# Reading a nanobody interface, mutation by mutation

A glutamate projects from a helix of the target, a plasmid stabilisation system protein from Capnocytophaga, and meets two of a nanobody's binding loops at once. Its carboxylate can accept hydrogen bonds, while its short carbon stem offers a surface for packing.

Target sequence: MIHRQAEIDLEEIVVYYNKIRENLGFEVYEEIYSYIQEIKSRPFSFRKEIEQVRVCFTKRFHFGIYFLIVEELSKIWIIGAINAKEDPNKLLRRLTIINIPQK

Starting nanobody (VHH): QVQLQESGGGLVQAGGSLRLSCTTSGFTGRIGILSWFRQAPGEEREFVGAITWSSGRTDYADSVEGRFTISRDNAKNTFYLQMNSLKTEDTAVYYCARPSYSLTDRGLKGRYGVWGQGTQVTVSS

Predicted starting complex, target first:
Amino acid sequence: MIHRQAEIDLEEIVVYYNKIRENLGFEVYEEIYSYIQEIKSRPFSFRKEIEQVRVCFTKRFHFGIYFLIVEELSKIWIIGAINAKEDPNKLLRRLTIINIPQK
Amino acid sequence: QVQLQESGGGLVQAGGSLRLSCTTSGFTGRIGILSWFRQAPGEEREFVGAITWSSGRTDYADSVEGRFTISRDNAKNTFYLQMNSLKTEDTAVYYCARPSYSLTDRGLKGRYGVWGQGTQVTVSS
């Protein structure tokens, strides 16, 4: 399950990197997608970054994939894909606009 | 199946304006990127600009920044490239293109996989 703000992140990443080099943004997207599958398969293996939000960092392009575990055993909610070397406040701003559902 | 069709090309005097259209068929995507490219004879294909579906963010190649504007009309499934202050070096076949993936697909090839047929733009001095 991917939050709308995380969908926007992924679109902007692809556009940004494709401008640098043709198809580079698609390479970034494919790495992020592969780590989303890792998150889906073993969500509790990733540390909490803030409150209940967990993070998985990609290896080649250094994106933090931020997610919540919803219904503990069934679903994950991807809430952001944020470059680890960019604005450190972007995650905090993301959390102010996401209405995180109660159990 | 997603298909793209460009229109609006033609002959225009330098300093003039032209608007290209890109219509989609079979596309009802929630997440998307549409890009404009151009190719002059004997040259490599050049990125012109892109627009995102979700936020409407646009980015442009430096060579067209400030002269070209990309927009969309959601009701008509149409994207536009407004070209102002045209120069002879803008002469090319213009293409719209999009990725062949959605963000929910896996096994993507990591490139623009859906292309229009192209429309010729000729700028005379």

Every structure and outcome here is computed, so each verdict reflects a predicted interface and not an experiment. Numbering runs sequentially along each chain, without an antibody scheme.

That glutamate is the target's Glu11, and the loops around it are CDR1 and CDR2. They also reach target Val14, Val15 and Lys19, while CDR3 lies against the target's aromatic pair, Phe26 and Tyr29. Each design is made from the running best, initially the starting nanobody, and compared with it.

## L103V and R111M

The predicted effect of L103V with R111M, both in CDR3, is positive. Binder Leu103 packs against target Tyr29 and makes a backbone hydrogen bond to it; the shorter valine only grazes target Tyr33, which binder Leu108 now also contacts. Position 111 stays peripheral. The contacts do not clearly explain the gain, but both mutations enter the running best.

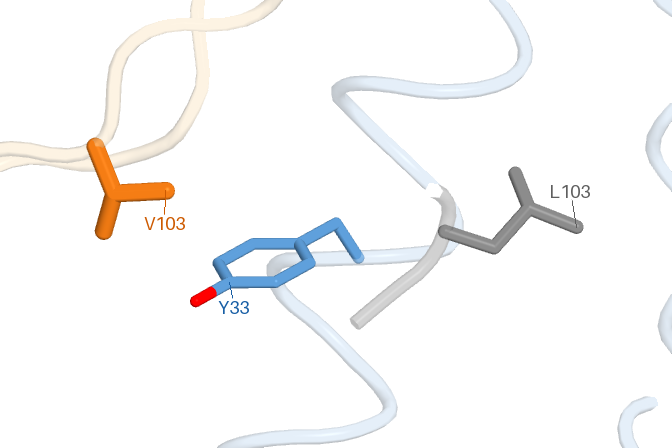
L103V near target Tyr33, with the old binder laid onto the new pose, the old side chain gray, the new one orange and target residues blue. In every panel, a dashed line is a polar contact in that particular model; the description keeps to bonds found in a majority of the models.

## A50I

A50I, in CDR2, is predicted to be deleterious. Alanine just brushes target Val15, whereas isoleucine finds no steady partner. The pose shifts, and binder Ile33, Tyr60 and Leu108 lose contacts with target Val15, Lys19 and Tyr29, respectively. The extra bulk seems to fit poorly among these neighbours, and the running best stands.

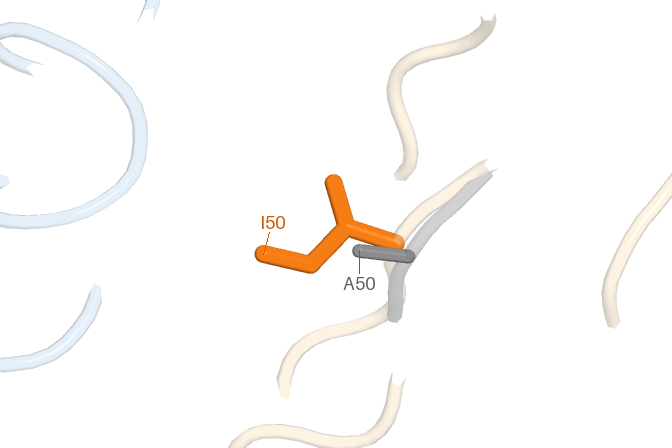
A50I, with the old binder laid onto the new pose and no target residue close enough to draw.

## D59V and G110R

Pairing D59V in CDR2 with G110R in CDR3 has a strongly negative predicted effect. Binder Asp59 normally rests against target Val15 and Lys19, and binder Gly110 makes a backbone hydrogen bond to target Glu30. The variant has no reliable pose and is dropped. Lost charge beside the lysine or crowding at the glycine could be responsible.

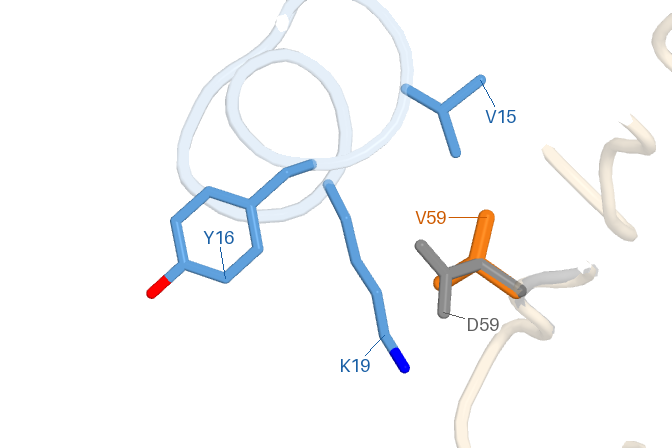
D59V laid onto the earlier pose, beside target Val15, Tyr16 and Lys19.

## S54R and M111S

S54R with M111S is predicted to be beneficial. In CDR2, Ser54 hydrogen-bonds to target Glu11; arginine keeps the backbone bond there and forms salt bridges with target Glu7 and Glu11. These plausibly outweigh the nearby like charge of target Arg4. Binder position 111 still only skims target Phe26, though its share cannot be separated. Both mutations carry forward.

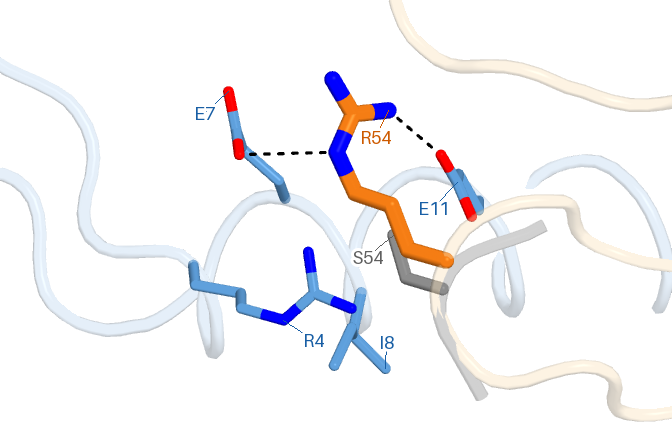
S54R among target Arg4, Glu7, Ile8 and Glu11.

## D59I and Y112L

For D59I with Y112L, the predicted effect is strongly negative. Binder Asp59 gives up a salt bridge with target Lys19, and Tyr112 in CDR3 gives up its packing against target Phe26. The nanobody adopts a different pose, with both new side chains near the target's C-terminal end, suggesting that one or both original residues help locate it. Neither mutation is kept.

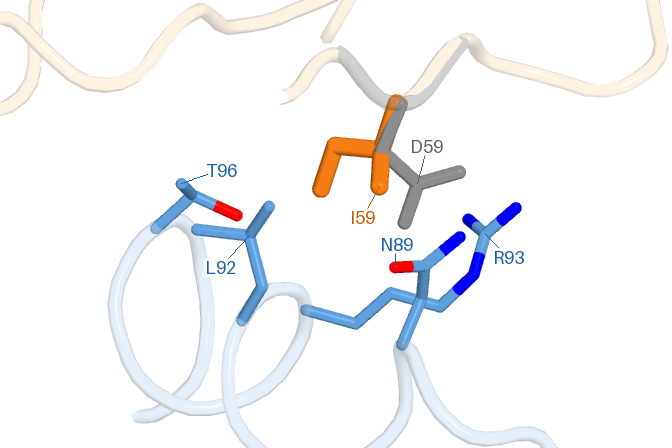
D59I beside target Asn89, Leu92, Arg93 and Thr96, with the old binder laid onto the new pose.

## R54S and Y101F

Together, R54S and Y101F are predicted to be neutral, and the running best is unchanged. Binder Ser54 hydrogen-bonds to target Glu11 but cannot replace the salt bridges. In CDR3, either ring at 101 lies against target Phe26 and Tyr29. A neutral pair can mean two harmless mutations or two effects that cancel.

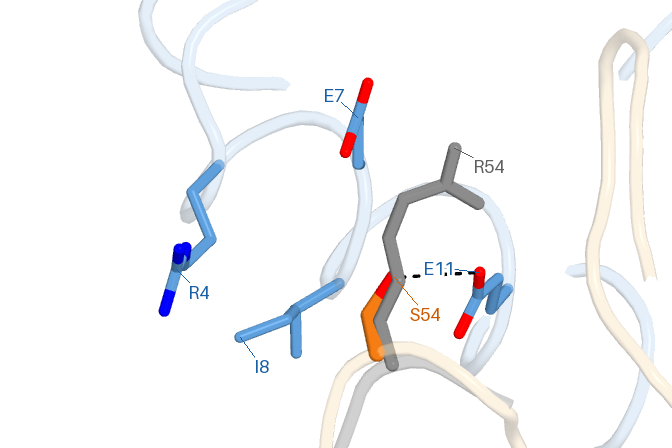
R54S with target Arg4, Glu7, Ile8 and Glu11.

## G32Y and Y112I

G32Y with Y112I is predicted to be highly deleterious and is discarded. In CDR1, Gly32 makes a backbone hydrogen bond to target Glu11, while binder Tyr112 leans on target Phe26. No dependable pose emerges afterwards. Losing the ring at 112 is a reasonable suspect, since the design containing Y112L also suffers.

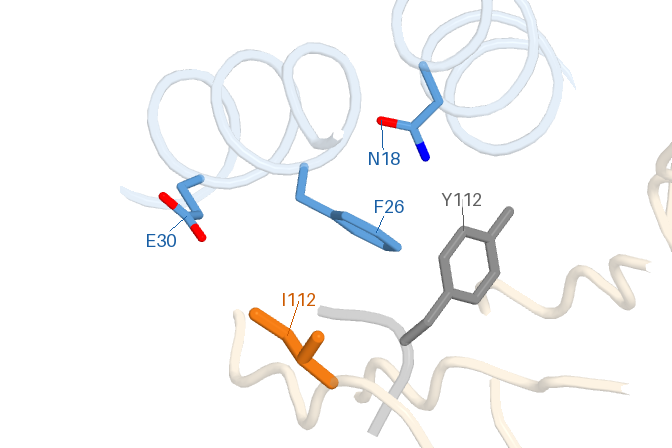
Y112I laid onto the earlier pose, near target Asn18, Phe26 and Glu30.

## I33R and S55Y

Combining I33R in CDR1 with S55Y in CDR2 gives a large negative predicted effect. Binder Ile33 covers target Val14 and Val15, an unwelcoming surface for a charge. Binder Ser55 touches target Ile8 and hydrogen-bonds to target Glu12, where tyrosine may be too large. Without a trustworthy pose both explanations remain guesses, and the pair is dropped.

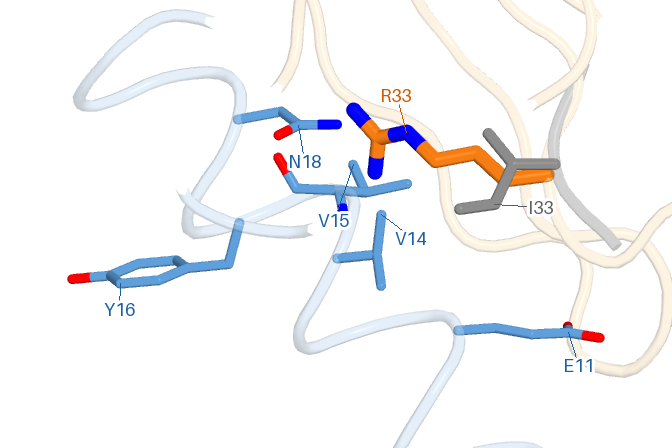
I33R laid onto the earlier pose, with target Glu11, Val14, Val15, Tyr16 and Asn18.

## I31W and L108K

I31W plus L108K is predicted to be strongly deleterious. Ile31 in CDR1 nestles against target Leu10, Glu11, Val14 and Tyr29, and Leu108 in CDR3 against target Tyr29, Glu30 and Tyr33. A bulky indole or a new charge could disrupt this packing, but the variant cannot be placed with confidence. Both original residues stay.

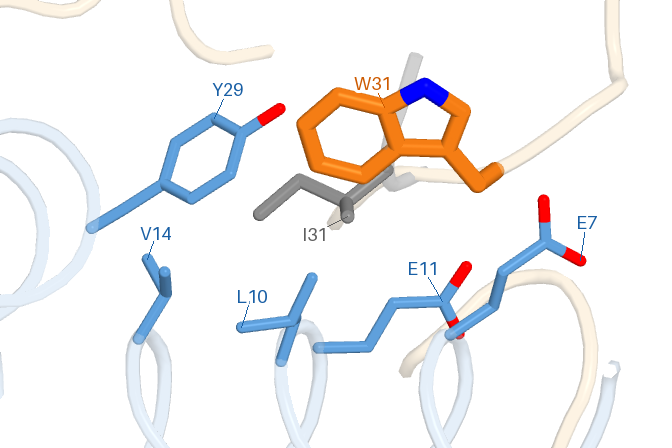
I31W laid onto the earlier pose, among target Glu7, Leu10, Glu11, Val14 and Tyr29.

## T52L and G110P

The predicted effect of T52L with G110P is sharply negative. Thr52 in CDR2 fits against target Glu11, Glu12 and Val15, where leucine may crowd. Proline restricts the backbone and lacks an amide hydrogen, which could cost binder position 110 its bond to target Glu30. No reliable pose is available to check either idea, and neither mutation is retained.

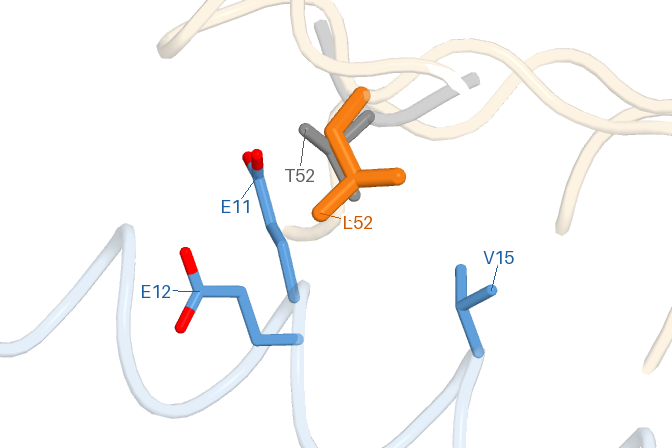
T52L with target Glu11, Glu12 and Val15.

## G32F and R57H

G32F with R57H comes out neutral in the prediction and is not adopted. Binder Phe32 preserves the backbone bond to target Glu11, so a ring can be accommodated here, which points further toward Y112I in the earlier G32Y design. In CDR2, His57 still touches target Glu12 but loses arginine's salt bridge.

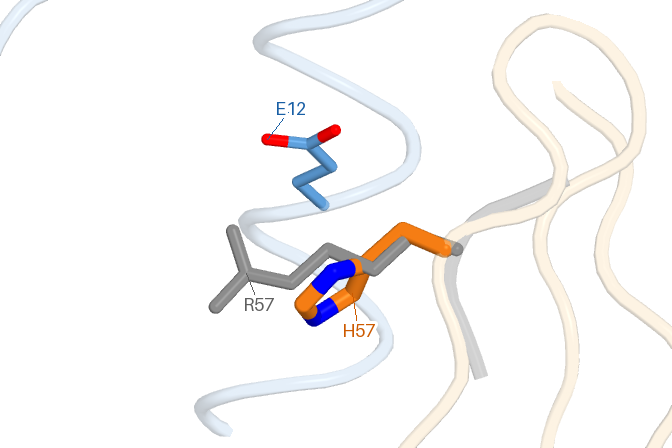
R57H beside target Glu12.

## S55G and G110S

S55G and G110S together are predicted to be deleterious. Glycine at binder position 55 loses the hydrogen bond to target Glu12. Binder Ser110 adds a hydrogen bond to target Glu30 and contacts target Phe26, but binder Tyr101 loses its packing on that ring. The new contacts apparently fail to repay the losses, so the running best stands.

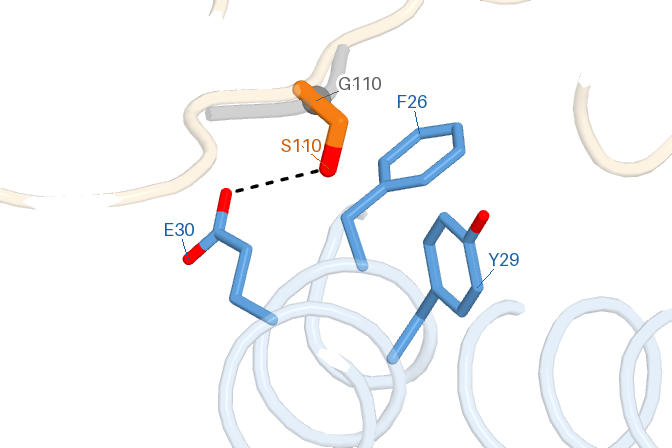
G110S with target Phe26, Tyr29 and Glu30.

## Y101F

On its own, Y101F has a positive predicted effect and joins the running best. Without its hydroxyl, the ring still lies against target Phe26 and Tyr29. A less polar ring may suit that patch, although the contacts offer no clear explanation. Because adding R54S erases this gain, binder Arg54 appears to contribute in its own right.

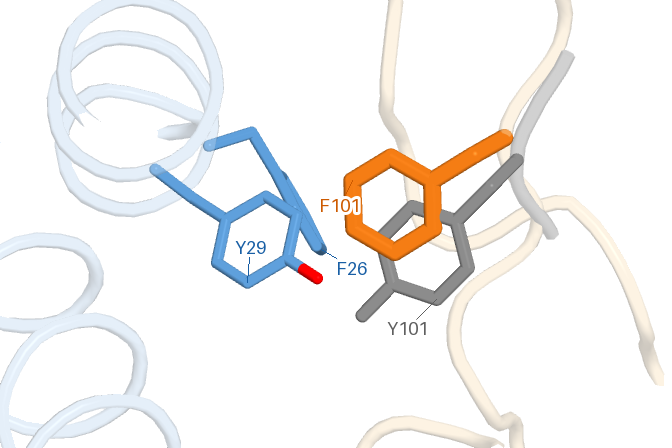
Y101F against target Phe26 and Tyr29.

## T52S

T52S alone is predicted to be strongly deleterious and is set aside. Threonine packs against target Glu11, Glu12 and Val15; serine, one methyl group smaller, offers only a hydrogen bond to Glu11. Binder Arg54 also loses contact with target Ile8. The missing methyl may leave this region underfilled.

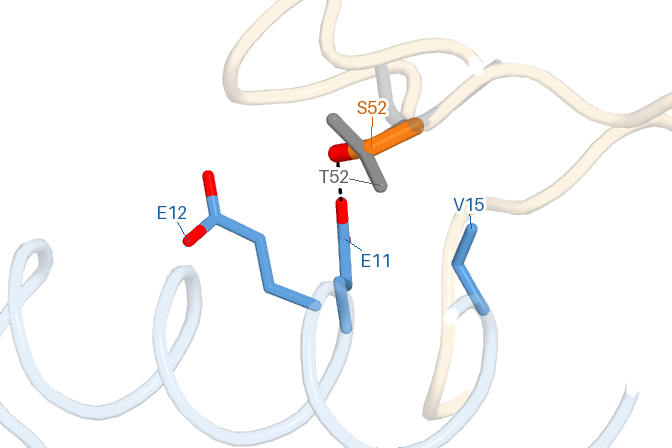
T52S beside target Glu11, Glu12 and Val15.

## T52S and P99L

When T52S is paired with P99L, the predicted effect is strongly negative, and the running best holds. Pro99 in CDR3 rests on target Phe26 and may help shape its loop. The variant yields no credible pose, but since T52S is damaging alone, leucine's share is uncertain.

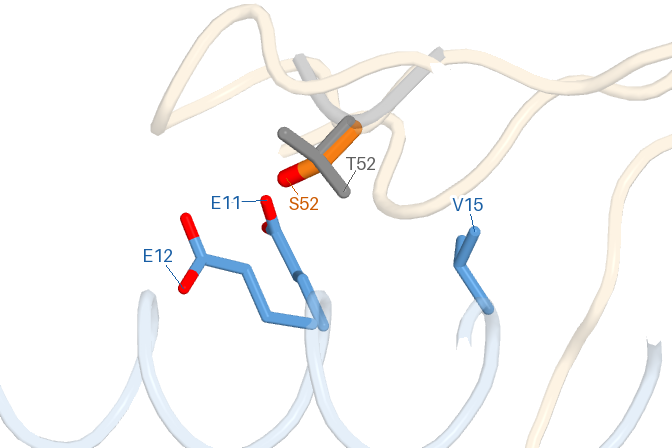
T52S laid onto the earlier pose, with target Glu11, Glu12 and Val15.

## A50I and T52S

A50I with T52S is predicted to be beneficial, and both carry forward. Where binder Ala50 reaches only target Val15, isoleucine covers Val14 as well, while binder Ser52 trades threonine's packing for a hydrogen bond to target Glu11.

Each mutation is unfavourable alone, although A50I is tested singly on an earlier background. A plausible reading is that serine makes room for isoleucine, which in turn replaces the lost nonpolar packing. Single mutations can therefore be poor guides to a pair.

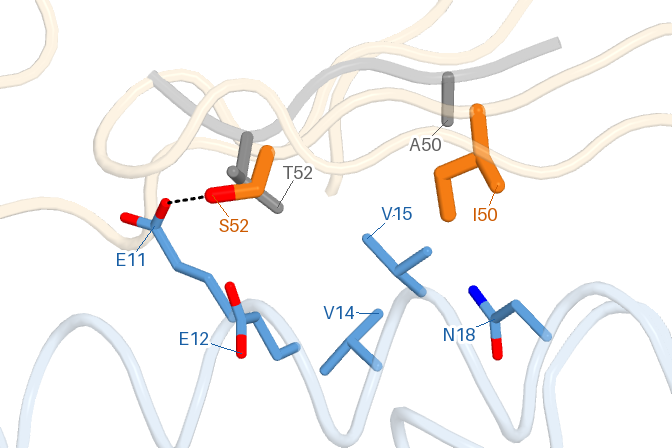
T52S and A50I with target Glu11, Glu12, Val14, Val15 and Asn18.

## R54K and Y112I

The prediction for R54K with Y112I is strongly negative, and neither is kept. Lysine retains the charge, though perhaps not the geometry, with which binder Arg54 bridges target Glu7 and Glu11. Binder Tyr112 by now hydrogen-bonds to target Asn18 and packs against target Glu22 and Phe26, roles isoleucine is unlikely to fill. The variant's pose is too uncertain to apportion blame.

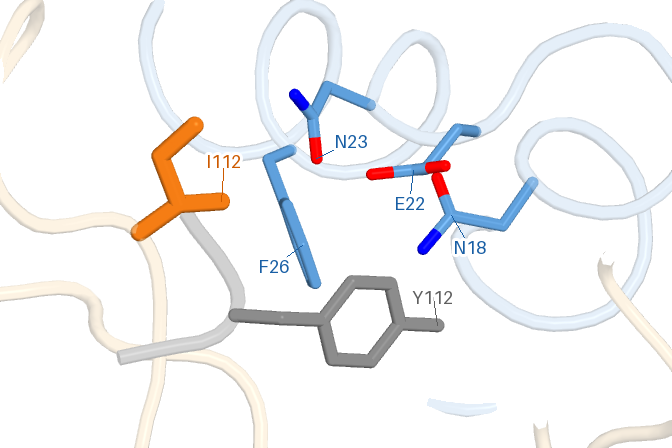
Y112I laid onto the earlier pose, near target Asn18, Glu22, Asn23 and Phe26.

## G32A

G32A is predicted to be neutral, so glycine stays. Alanine keeps the backbone hydrogen bond to target Glu11, just as phenylalanine does. This position seems to act mainly through its backbone.

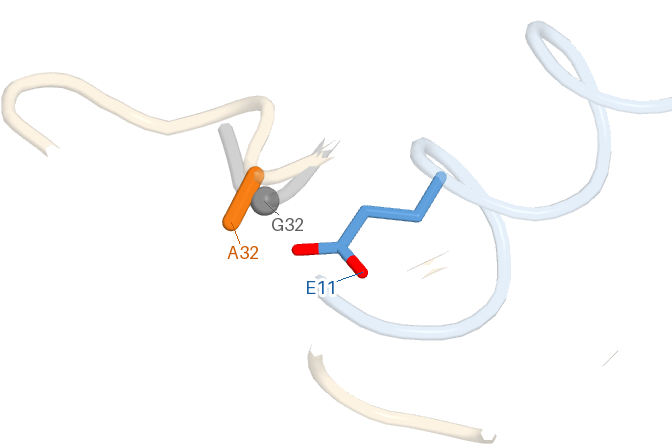
G32A beside target Glu11.

## R54S and P99A

R54S with P99A has a negative predicted effect and is not carried forward. Binder Ala99 still touches target Phe26, whereas binder Ser54 keeps hydrogen bonds to target Glu11 but loses both salt bridges. The lost charge is the likelier cause, though a looser CDR3 could contribute.

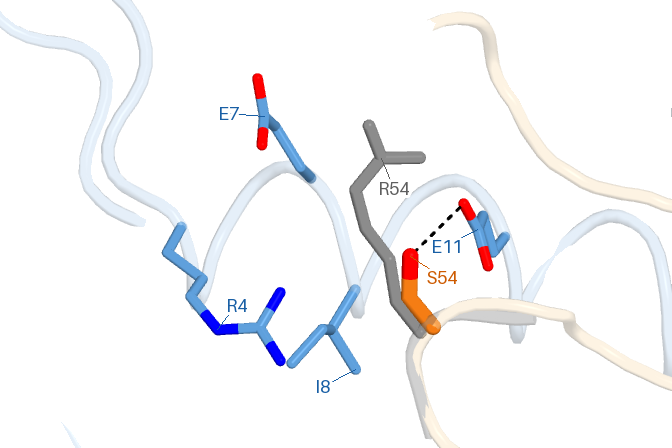
R54S near target Arg4, Glu7, Ile8 and Glu11.

## What the predictions favor

The overall best is the design that adds A50I and T52S to S54R, Y101F, L103V and R111S (reached through methionine). Its interface is modelled with confidence and is predicted to be far better than that of the start.

Final sequence: QVQLQESGGGLVQAGGSLRLSCTTSGFTGRIGILSWFRQAPGEEREFVGIISWRSGRTDYADSVEGRFTISRDNAKNTFYLQMNSLKTEDTAVYYCARPSFSVTDRGLKGSYGVWGQGTQVTVSS

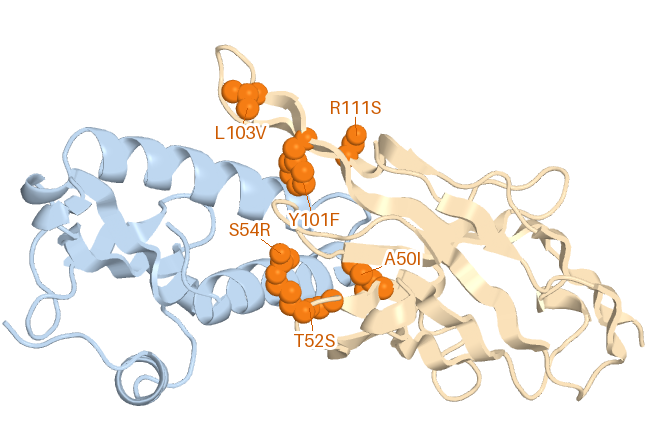
The whole final complex, with the target pale blue, the binder pale orange and side chains that differ from the start as orange spheres.

Around target Glu7, Glu11 and Glu12, the predictions favor positive charge and hydrogen bonds: arginine at binder position 54, serine at 55 and a backbone contact from 32. Target Val14 and Val15 suit aliphatic cover from binder Ile33 and Ile50, with Ile50 and Ser52 favored only as a pair. Target Lys19 is met by the binder's acidic Asp59 and framework Asp62.

The target's aromatic patch of Phe26, Tyr29 and Tyr33 favors nonpolar partners, supplied by binder Ile31, Pro99, Phe101, Leu108 and the ring of Tyr112.

In the binder, the predictions argue against aliphatic replacements at 59 or 112, positive charge at 33 or 108, large rings at 31 or 55, and replacing Gly110. All of these warnings come from paired mutations, so each is provisional; the most consistent are to keep tyrosine at 112 and glycine at 110.